Biochemist: The target is an SGNH hydrolase-type esterase domain-containing protein from Pediococcus.

Target sequence: MAQTEYIETSANGIFSGVYFMGRWVKKTVANQTTMYTTNLGAAFLLMTKHTSCLKLKFMDTTPIARFQPEIAIFIDDRPELRFKVNEVPSELQLQSDRPHLIRFVFAGNSDSDEVWQHQQGLAITDISPKDTGQLTAVKPAGRTIAFIGDSITAGCWVLGRVPSAGYAAESNYAAQTAQQLNAVDIRIAYSAAGLLRYGTGGVPAAPRFVKYVDFETKAPQLQPDLLVVNLGTNDRKLPSVLFETQFFSFIKELKQLFPKASLNVIIPFNQSFAQELRHLAKQDAQIHLIETQDWPITFTDGAHPDLNGSKIIAQHLTTALKHYYGTDYFKNQLHRGLF

Starting minibinder: MMTLRELYEEVKSFYDEFRDDMDDDTRRGFNYLMRDIEQAIAEGEEDVELSDLVFLLQQAEDLAKKMDDDQRRQLRRMAREFAGSNPLLALYYR

Folding the sequences together gives this model.
């Protein structure tokens, strides 16, 4: 698997030397200033210097939950570390003071986490080096891709049908596609949600959840290069005309919210509304439709791709995107336009 | 024909009558529903998204499931009357 290239960037949150990837907001929770998200796949990235220890502090937004939310931690090329958020070490040992590249990903949660109306998202109150160490913000060097979808895009059941632990937002199809393309991954997805169907955790349908990260908190204004929309699976009871009308309206709204982004639409893997989506793409040349019918996807439960299924999707999706935009389009920004 | 304002008033009247019999989670749910109806009113009935109207009805149904038989029928009646007032919403709830 090709390794993602990273570049230095400016910190974009409340912590020095940290890059927040995805939909993060500054938010006060229980009288503490936090960086906060409700999206699985949201991440933060940094490079350490002159410290063998990183201090971390998360706020417990789910103190009585049976299935605690989970975070994945990647230090250099080491095997993935994965913790329940309430069990993350307050002092993460790096085992050397040489520079370390560290990536943290909101990996899993439970359908019973009330992320929207009860604000049970991921909140972090401290990221700092120990001693006289320093942090440098880093990000993937390539394009910015927003993945808009449901449970499949969020990372549900990739590792098995276990709440929190069975989710893998860090290695589902969206994560793997972004990694193959050196892309900044903006994950905008919630379990069970659709174009009209509301999601678990009290999350409204996509027209609202693309604008907000909880019931009162507006989403950050981000400028993706590409949108990849995978919605329809959870709306499959709608009449065709209603789905088409609402999808057309949603596309218009996305063009207003993200006027510089190129639009890509995935036909849901169970082929929900395939004919309706083909019809819409014929009427709007700005829609790059991505056919999925022949993809040999494997599933945990017949609906949610497993880890191997996620790899298959990412390989085909990367190919489809390169077909529409050309391979040179996805070269990292250090190589684009050099000559 | 039921407007968003009329829906709000009916939900509020129901809440005020029965709130002492509700647990805290149910009271919170009604307050969220009433807040979301007020937001839809503020956006304007012609400008509100169909998905937001569907979400109001889903919130009402989730609350109805927590009520006794008579109360559940009242909430479901309110929801059906409101859904019938919007052609696209009526199609969704056919």
């Amino acid at each position: 698997m090709a390794q993602t290239e990273y570049i230095e960037t400016s910190a974009n949150g409340i912590f020095s030397g940290v890059y927040f990837m995805g939909r993060w907001v500054k938010k006060t929770v229980a009288n503490q200033t936090t960086m906060y998200t409700t999206n699985l796949g949201a991440a933060f990235l940094l490079m350490t210097k002159h410290t063998s220890c990183l201090k971390l502090k998360f706020m417990d937004t789910t103190p009585i939950a049976r299935f605690q939310p989970e975070i994945a931690i990647f230090i250099d090329d080491r095997p993935e570390l994965r913790f329940k958020v309430n069990e993350v070490p307050s002092e993460l040992q790096l085992q050397s003071d040489r520079p370390h590249l560290i990536r943290f990903v909101f990996a899993g949660n439970s359908d019973s986490d009330e992320v929207w109306q009860h604000q049970q998202g991921l909140a972090i109150t401290d990221i700092s080096p120990k001693d006289t160490g320093q942090l440098t913000a880093v990000k993937p060097a390539g394009r910015t891709i927003a993945f808009i979808g449901d449970s499949i895009t969020a990372g549900c059941w990739v590792l098995g049908r276990v709440p929190s632990a069975g989710y893998a937002a860090e290695s589902n199809y969206a994560a793997q596609t972004a990694q193959q393309l050196n892309a900044v991954d903006i994950r905008i997805a919630y379990s069970a949600a659709g174009l009209l169907r509301y999601g678990t955790g009290g999350v409204p349908a996509a027209p609202r959840f693309v604008k907000y990260v909880d019931f009162e908190t507006k989403a950050p204004q981000l400028q993706p290069d590409l949108l990849v929309v995978n919605l329809g699976t959870n709306d499959r009871k709608l009449p065709s005309v209603l789905f088409e009308t609402q999808f057309f309206s949603f596309i218009k709204e996305l063009k207003q919210l993200f006027p510089k982004a190129s639009l890509n639409v995935i036909i849901p893997f169970n082929q929900s509304f395939a004919q309706e989506l083909r019809h819409l793409a014929k009427q709007d040349a700005q829609i790059h439709l991505i056919e999925t019918q022949d993809w040999p996807i494997t599933f945990t439960d017949g609906a949610h791709p497993d880890l191997n299924g996620s790899k298959i999707i990412a390989q085909h999706l990367t190919t489809a995107l390169k077909h529409y935009y050309g391979t040179d389009y996805f070269k990292n920004q250090l190589h684009r336009g050099l000559f | 024909m039921m407007t968003l304002r009329e829906l709000y008033e009916e939900v509020k009247s129901f809440y005020d009558e029965f709130r002492d019999d509700m647990d805290d989670d149910t009271r919170r749910g009604f307050n969220y529903l009433m807040r979301d109806i007020e937001q839809a009113i503020a956006e304007g009935e012609e400008d509100v998204e169909l998905s937001d109207l569907v979400f109001l009805l889903q919130q009402a149904e989730d609350l109805a499931k927590k009520m006794d038989d008579d109360q559940r029928r009242q909430l479901r009646r309110m929801a059906r009357e409101f859904a019938g007032s919007n052609p696209l919403l009526a199609l969704y709830y056919r």

Structural biologist: Every structure and binding effect here is a computed prediction, not a measurement.

Biochemist: The first trial is E49L/V54L. The binder's loop residue Glu49 sits near the target's like-charged Glu253, and Val54 in helix 3 grazes target Leu196. Is the variant predicted to bind more strongly?

Structural biologist: No, far more weakly. Leu49 lies against target Pro207 and Arg208, and Leu54 against Leu196. These contacts don't explain the loss, and the starting design remains the parent sequence.

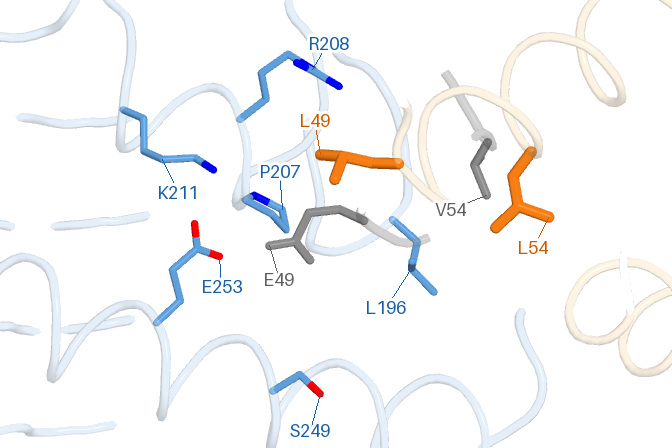
E49L/V54L near target Leu196, Pro207, Arg208 and Glu253, with old side chains gray, new ones orange and target residues blue. Throughout, dashed lines are the polar contacts of just the one model drawn; only those that persist from model to model count as bonds in the text.

Biochemist: E49N/D52Q also changes Asp52 in helix 3, which forms a salt bridge with target Arg208. How does it stack up against the parent sequence?

Structural biologist: Behind it in predicted binding. Asn49 touches target Pro207 and hydrogen-bonds to Gln246 and Glu253, while Gln52 only rests against Arg208. Losing the salt bridge may outweigh the new hydrogen bonds.

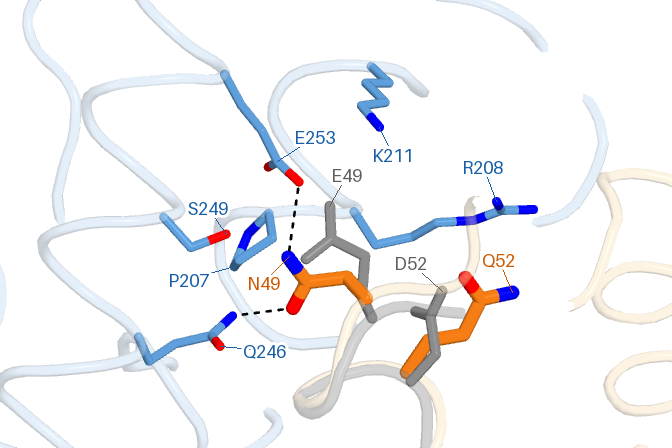
E49N/D52Q with target Pro207, Arg208, Gln246 and Glu253.

Biochemist: D36M/D52K replaces Asp36 in helix 2, which brushes target Gln117, and Arg208's partner Asp52. Would binding suffer?

Structural biologist: Yes, severely, by prediction. No reliable bound arrangement emerges. Lysine would face Arg208 with a like charge, a plausible cause, though Met36 could contribute.

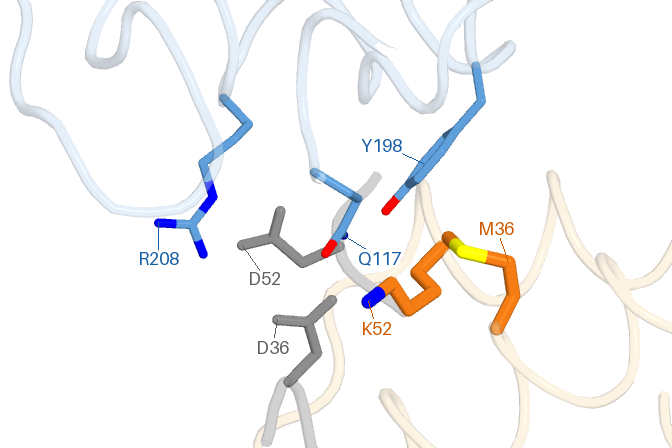
D36M/D52K with target Gln117, Tyr198 and Arg208.

Biochemist: E49H/Y92R changes Glu49, beside target Glu253, and Tyr92 in helix 5, which lies against target Leu196, Leu238 and Leu242. Does it make a better binder?

Structural biologist: No, a much worse one in the model, with no dependable placement. I suspect those leucines suit an aromatic ring better than a charged arginine.

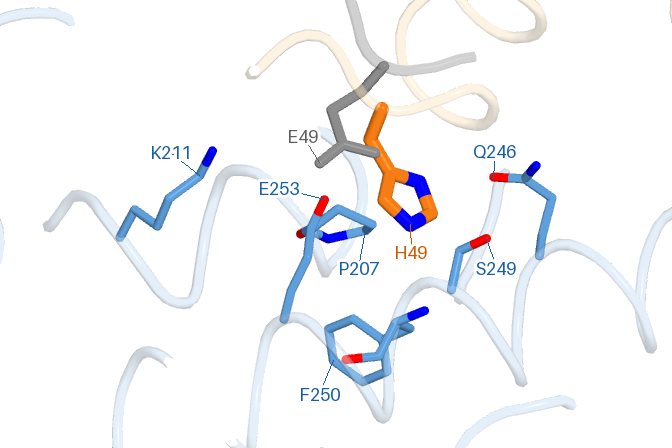
E49H with target Pro207, Lys211 and Glu253.

Biochemist: In E43K/Q58K, Glu43 in helix 2 has a salt bridge to target Arg208, and Gln58 in helix 3 leans on target Tyr198. Is binding lower or higher afterwards?

Structural biologist: Predicted to be far lower, and the docking is uncertain. Reversing another charge beside Arg208 probably hurts, but the swaps aren't separated.

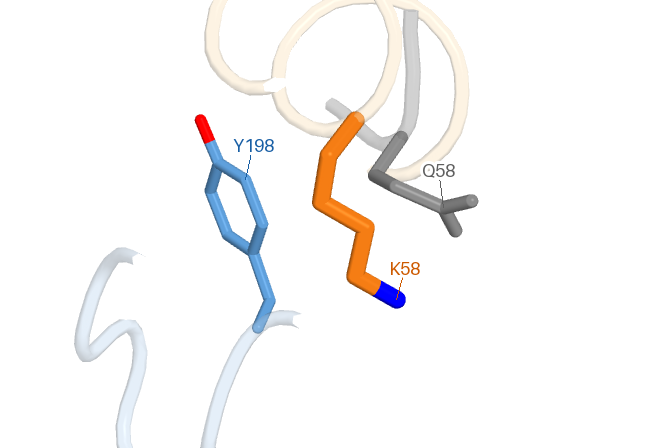
Q58K with target Tyr198.

Biochemist: R35Y/S51M alters Arg35 in helix 2, against target Phe215, and Ser51 in helix 3, against target Leu196 and Pro207. What is the consequence?

Structural biologist: Greatly reduced predicted binding, without a trustworthy complex. Methionine may be too large for the space serine occupies.

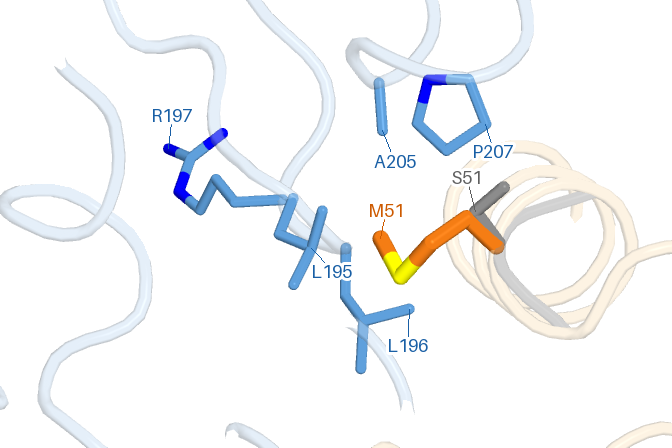
S51M laid onto the earlier design's pose, with target Leu196, Ala205 and Pro207.

Biochemist: Next is Y32R/L91A. Tyr32 in helix 2 rests on target Gln117 and hydrogen-bonds to its backbone, while Leu91 in helix 5 skims target Pro239 and Leu242. Is stronger binding predicted?

Structural biologist: No, much weaker, and the model cannot settle on a placement. Tyr32 has more contact to lose, though Leu91 might support the binder's fold.

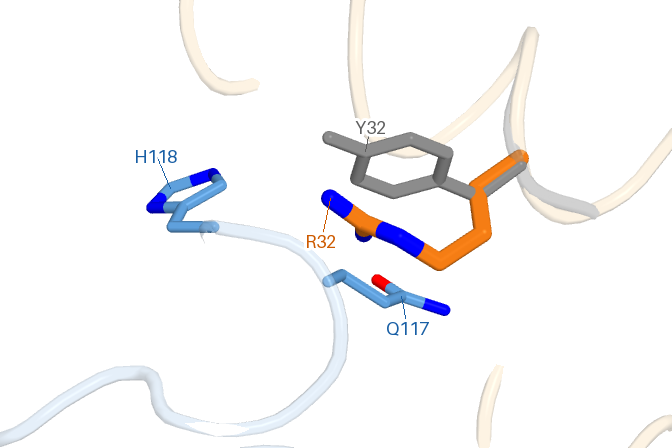
Y32R laid onto the earlier design's pose, with target Gln117 and His118.

Biochemist: R28L/D52Y replaces Arg28 in helix 2, just reaching target His118, and Asp52, paired with Arg208. Where does it stand against the parent sequence?

Structural biologist: Far behind, by prediction, with no credible binding mode. Tyrosine is bulky and cannot form the salt bridge, which may be why.

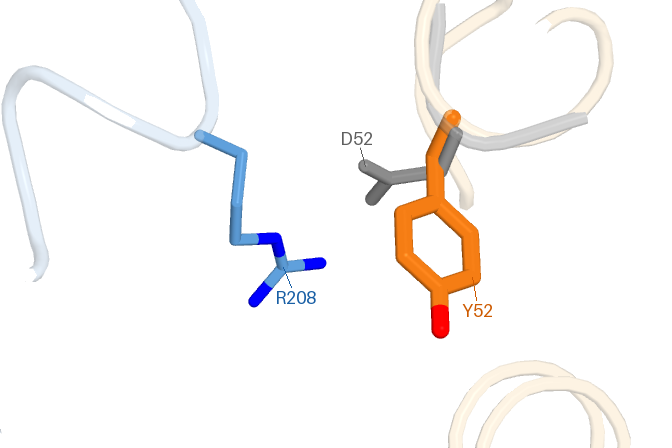
D52Y laid onto the earlier design's pose, with target Arg208.

Biochemist: A40F/D69P changes Ala40 in helix 2 and Asp69 in helix 4, neither in steady contact with the target. Would binding suffer?

Structural biologist: No, it is predicted to improve greatly, and this becomes the parent sequence. Phe40 lies against target Arg208, and aromatic rings pair well with arginine's flat, charged end. Binder Tyr32 gains a hydrogen bond to target His118, and binder Glu49 a salt bridge to target Lys211. Pro69 makes no lasting contact but might stiffen the binder, so neither swap gets sole credit.

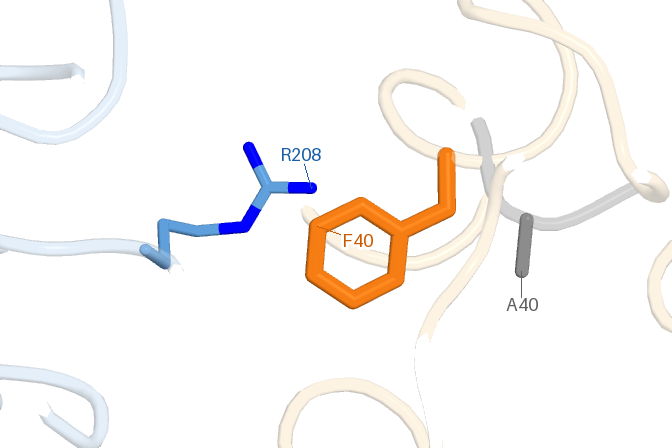
A40F with target Arg208.

Biochemist: Now D36V/A90I. In this parent sequence Asp36 hydrogen-bonds to target Gln117, while Ala90 in helix 5 has no steady partner. Is this a better binder?

Structural biologist: No, it is predicted to be far worse. Val36 only grazes target Phe215, and Ile90 stays off the target. Binder Arg35 also loses its hydrogen bond to Gln117, and binder Tyr32 trades target His118 for the Gly202 backbone. Valine probably disrupts a polar network.

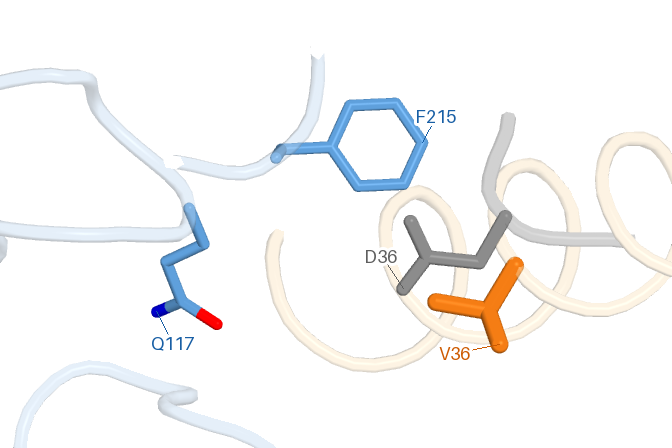
D36V with target Gln117 and Phe215.

Biochemist: F40Y/Y92W changes the ring against target Arg208 and the ring against target Leu196, Leu238 and Leu242. Is binding lower or higher?

Structural biologist: Higher in the prediction, so both swaps enter the parent sequence. Tyr40 keeps the Arg208 contact, while Trp92 retains only Leu242. The larger ring may fit that leucine better, but the contacts alone don't explain the gain.

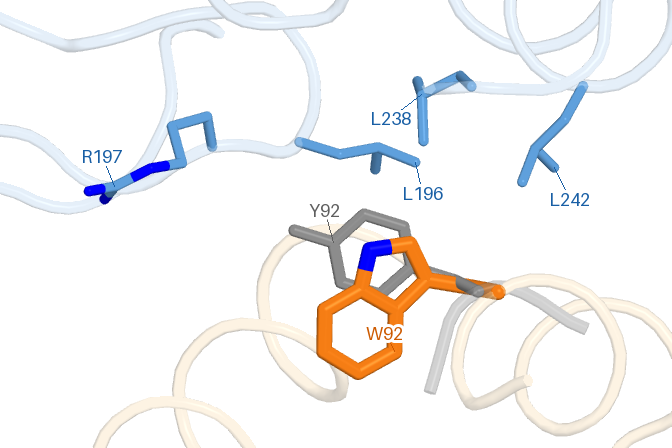
Y92W with target Leu196, Leu238 and Leu242.

Biochemist: L50Y/D52E alters Leu50 in helix 3, nestled against target Leu196 and Gln246, and Arg208's partner Asp52. What happens to binding?

Structural biologist: It is predicted to fall sharply, leaving no reliable complex. Glutamate keeps the charge, so crowding by Tyr50 is my first suspicion.

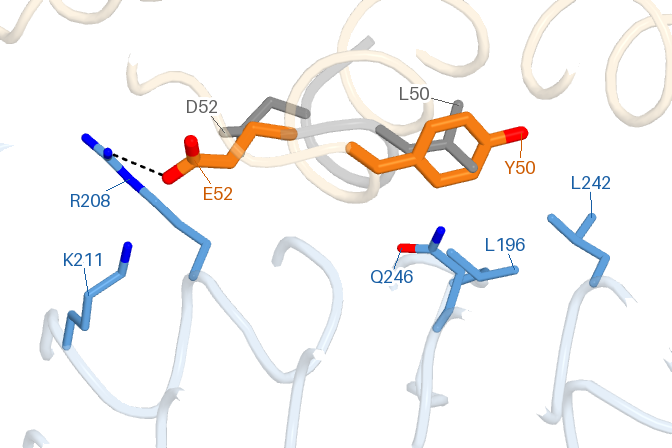
L50Y/D52E with target Leu196, Arg208 and Gln246.

Biochemist: D52E/Q59M pairs that same swap at the Arg208 salt bridge with one at Gln59 in helix 3, which brushes target Gln117. Does it bind more strongly?

Structural biologist: No, the model has it binding more weakly. Glu52 keeps the bridge and lies along Arg208, and Met59 still just brushes Gln117. Aspartate's shorter reach may fit better, unless Met59 is responsible. The milder loss suggests Tyr50 added to the previous one.

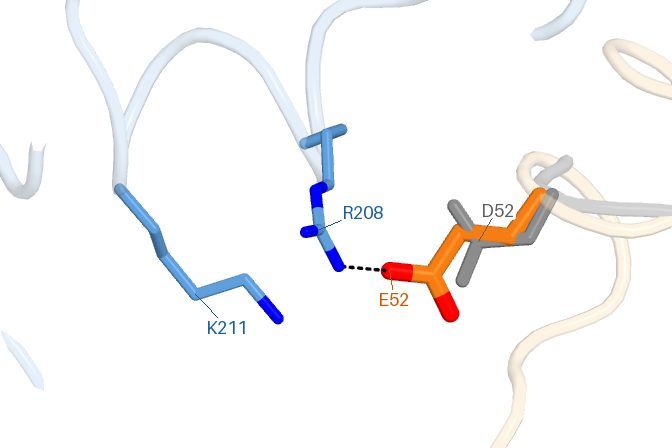
D52E with target Arg208 and Lys211.

Biochemist: D36V/R72A replaces Asp36, hydrogen-bonded to target Gln117, and Arg72 in helix 4, which has no steady target contact. How does it compare with the parent sequence?

Structural biologist: Far behind in predicted binding. Val36 meets target Phe215, and Ala72 makes no steady contact. Binder Arg35 again loses Gln117, while binder Val54 and Phe55 lose target Leu196 and Gly202, respectively. Similar losses with different companion swaps implicate D36V.

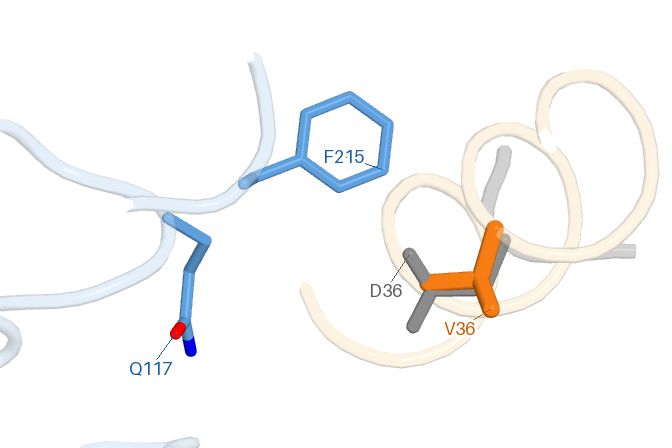
D36V with target Gln117 and Phe215.

Biochemist: Y40F/S51I changes Tyr40, against target Arg208, and Ser51, against target Leu196 and Pro207. Would binding suffer?

Structural biologist: Yes, heavily, by prediction, and the binder's placement is uncertain. Phe40 has been accommodated before, so branched Ile51 probably crowds the site, as methionine may have.

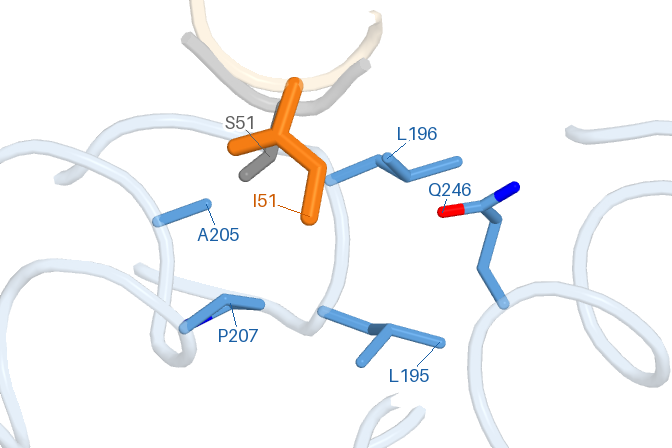
S51I with target Leu196, Ala205 and Pro207.

Biochemist: Y40F/Q74A combines that swap beside target Arg208 with one at Gln74 in helix 4, which has no steady partner. Does it make a better binder?

Structural biologist: No, predicted binding is about the same, and the parent sequence stays. Phe40 still covers Arg208, and Ala74 stays off the target. The hydroxyl seems dispensable, which points to Ile51 for the previous loss and Trp92 for the earlier gain.

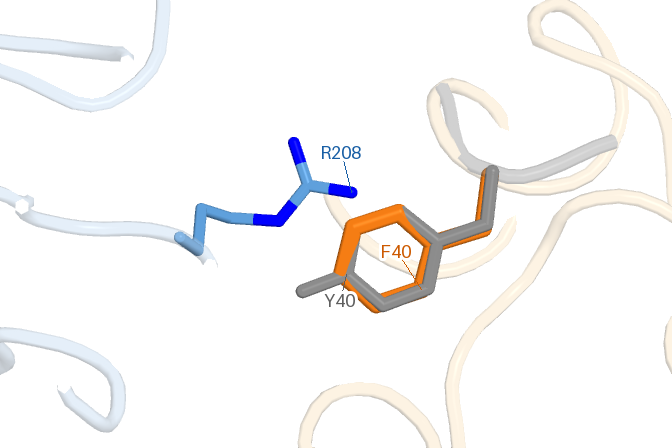
Y40F with target Arg208.

Biochemist: Which design is best overall?

Structural biologist: The one carrying A40Y/D69P/Y92W, predicted to bind far better than the start, with a confidently modelled interface.

Final sequence: MMTLRELYEEVKSFYDEFRDDMDDDTRRGFNYLMRDIEQYIAEGEEDVELSDLVFLLQQAEDLAKKMDPDQRRQLRRMAREFAGSNPLLALWYR

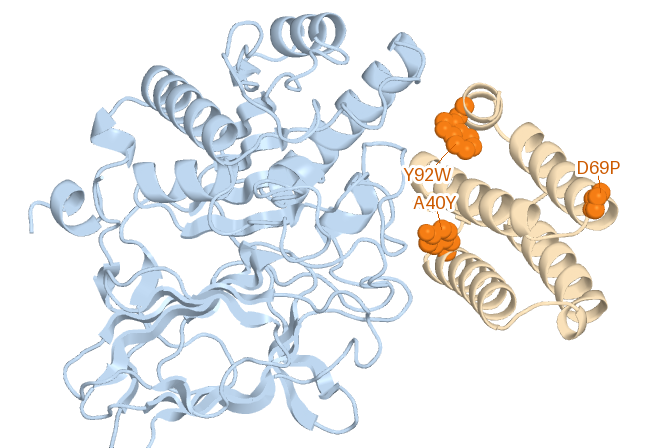
The final complex, with the target pale blue, the binder pale orange and side chains that differ from the start as orange spheres.

Biochemist: What does this target want from a binder?

Structural biologist: The predictions favor surrounding target Arg208 with acidic Glu43 and Asp52 and an aromatic ring at binder position 40, with Glu49 reaching target Lys211. Around target Gln117, they favor the binder's polar Tyr32, Arg35 and Asp36.

Target Leu196 suits the binder's Leu50, small Ser51 and Val54, while target Tyr198 takes packing from Phe55 and hydrogen bonds from Gln58 and Asp62. Target Leu242 is covered by the binder's hydrophobic Leu88 and Trp92.

The predictions disfavor positive charge at binder positions 43, 52 and 92, replacing Asp52 at all, extra bulk at 50 or 51, and valine at 36. Because every swap comes paired with another, these single-position preferences remain inferences.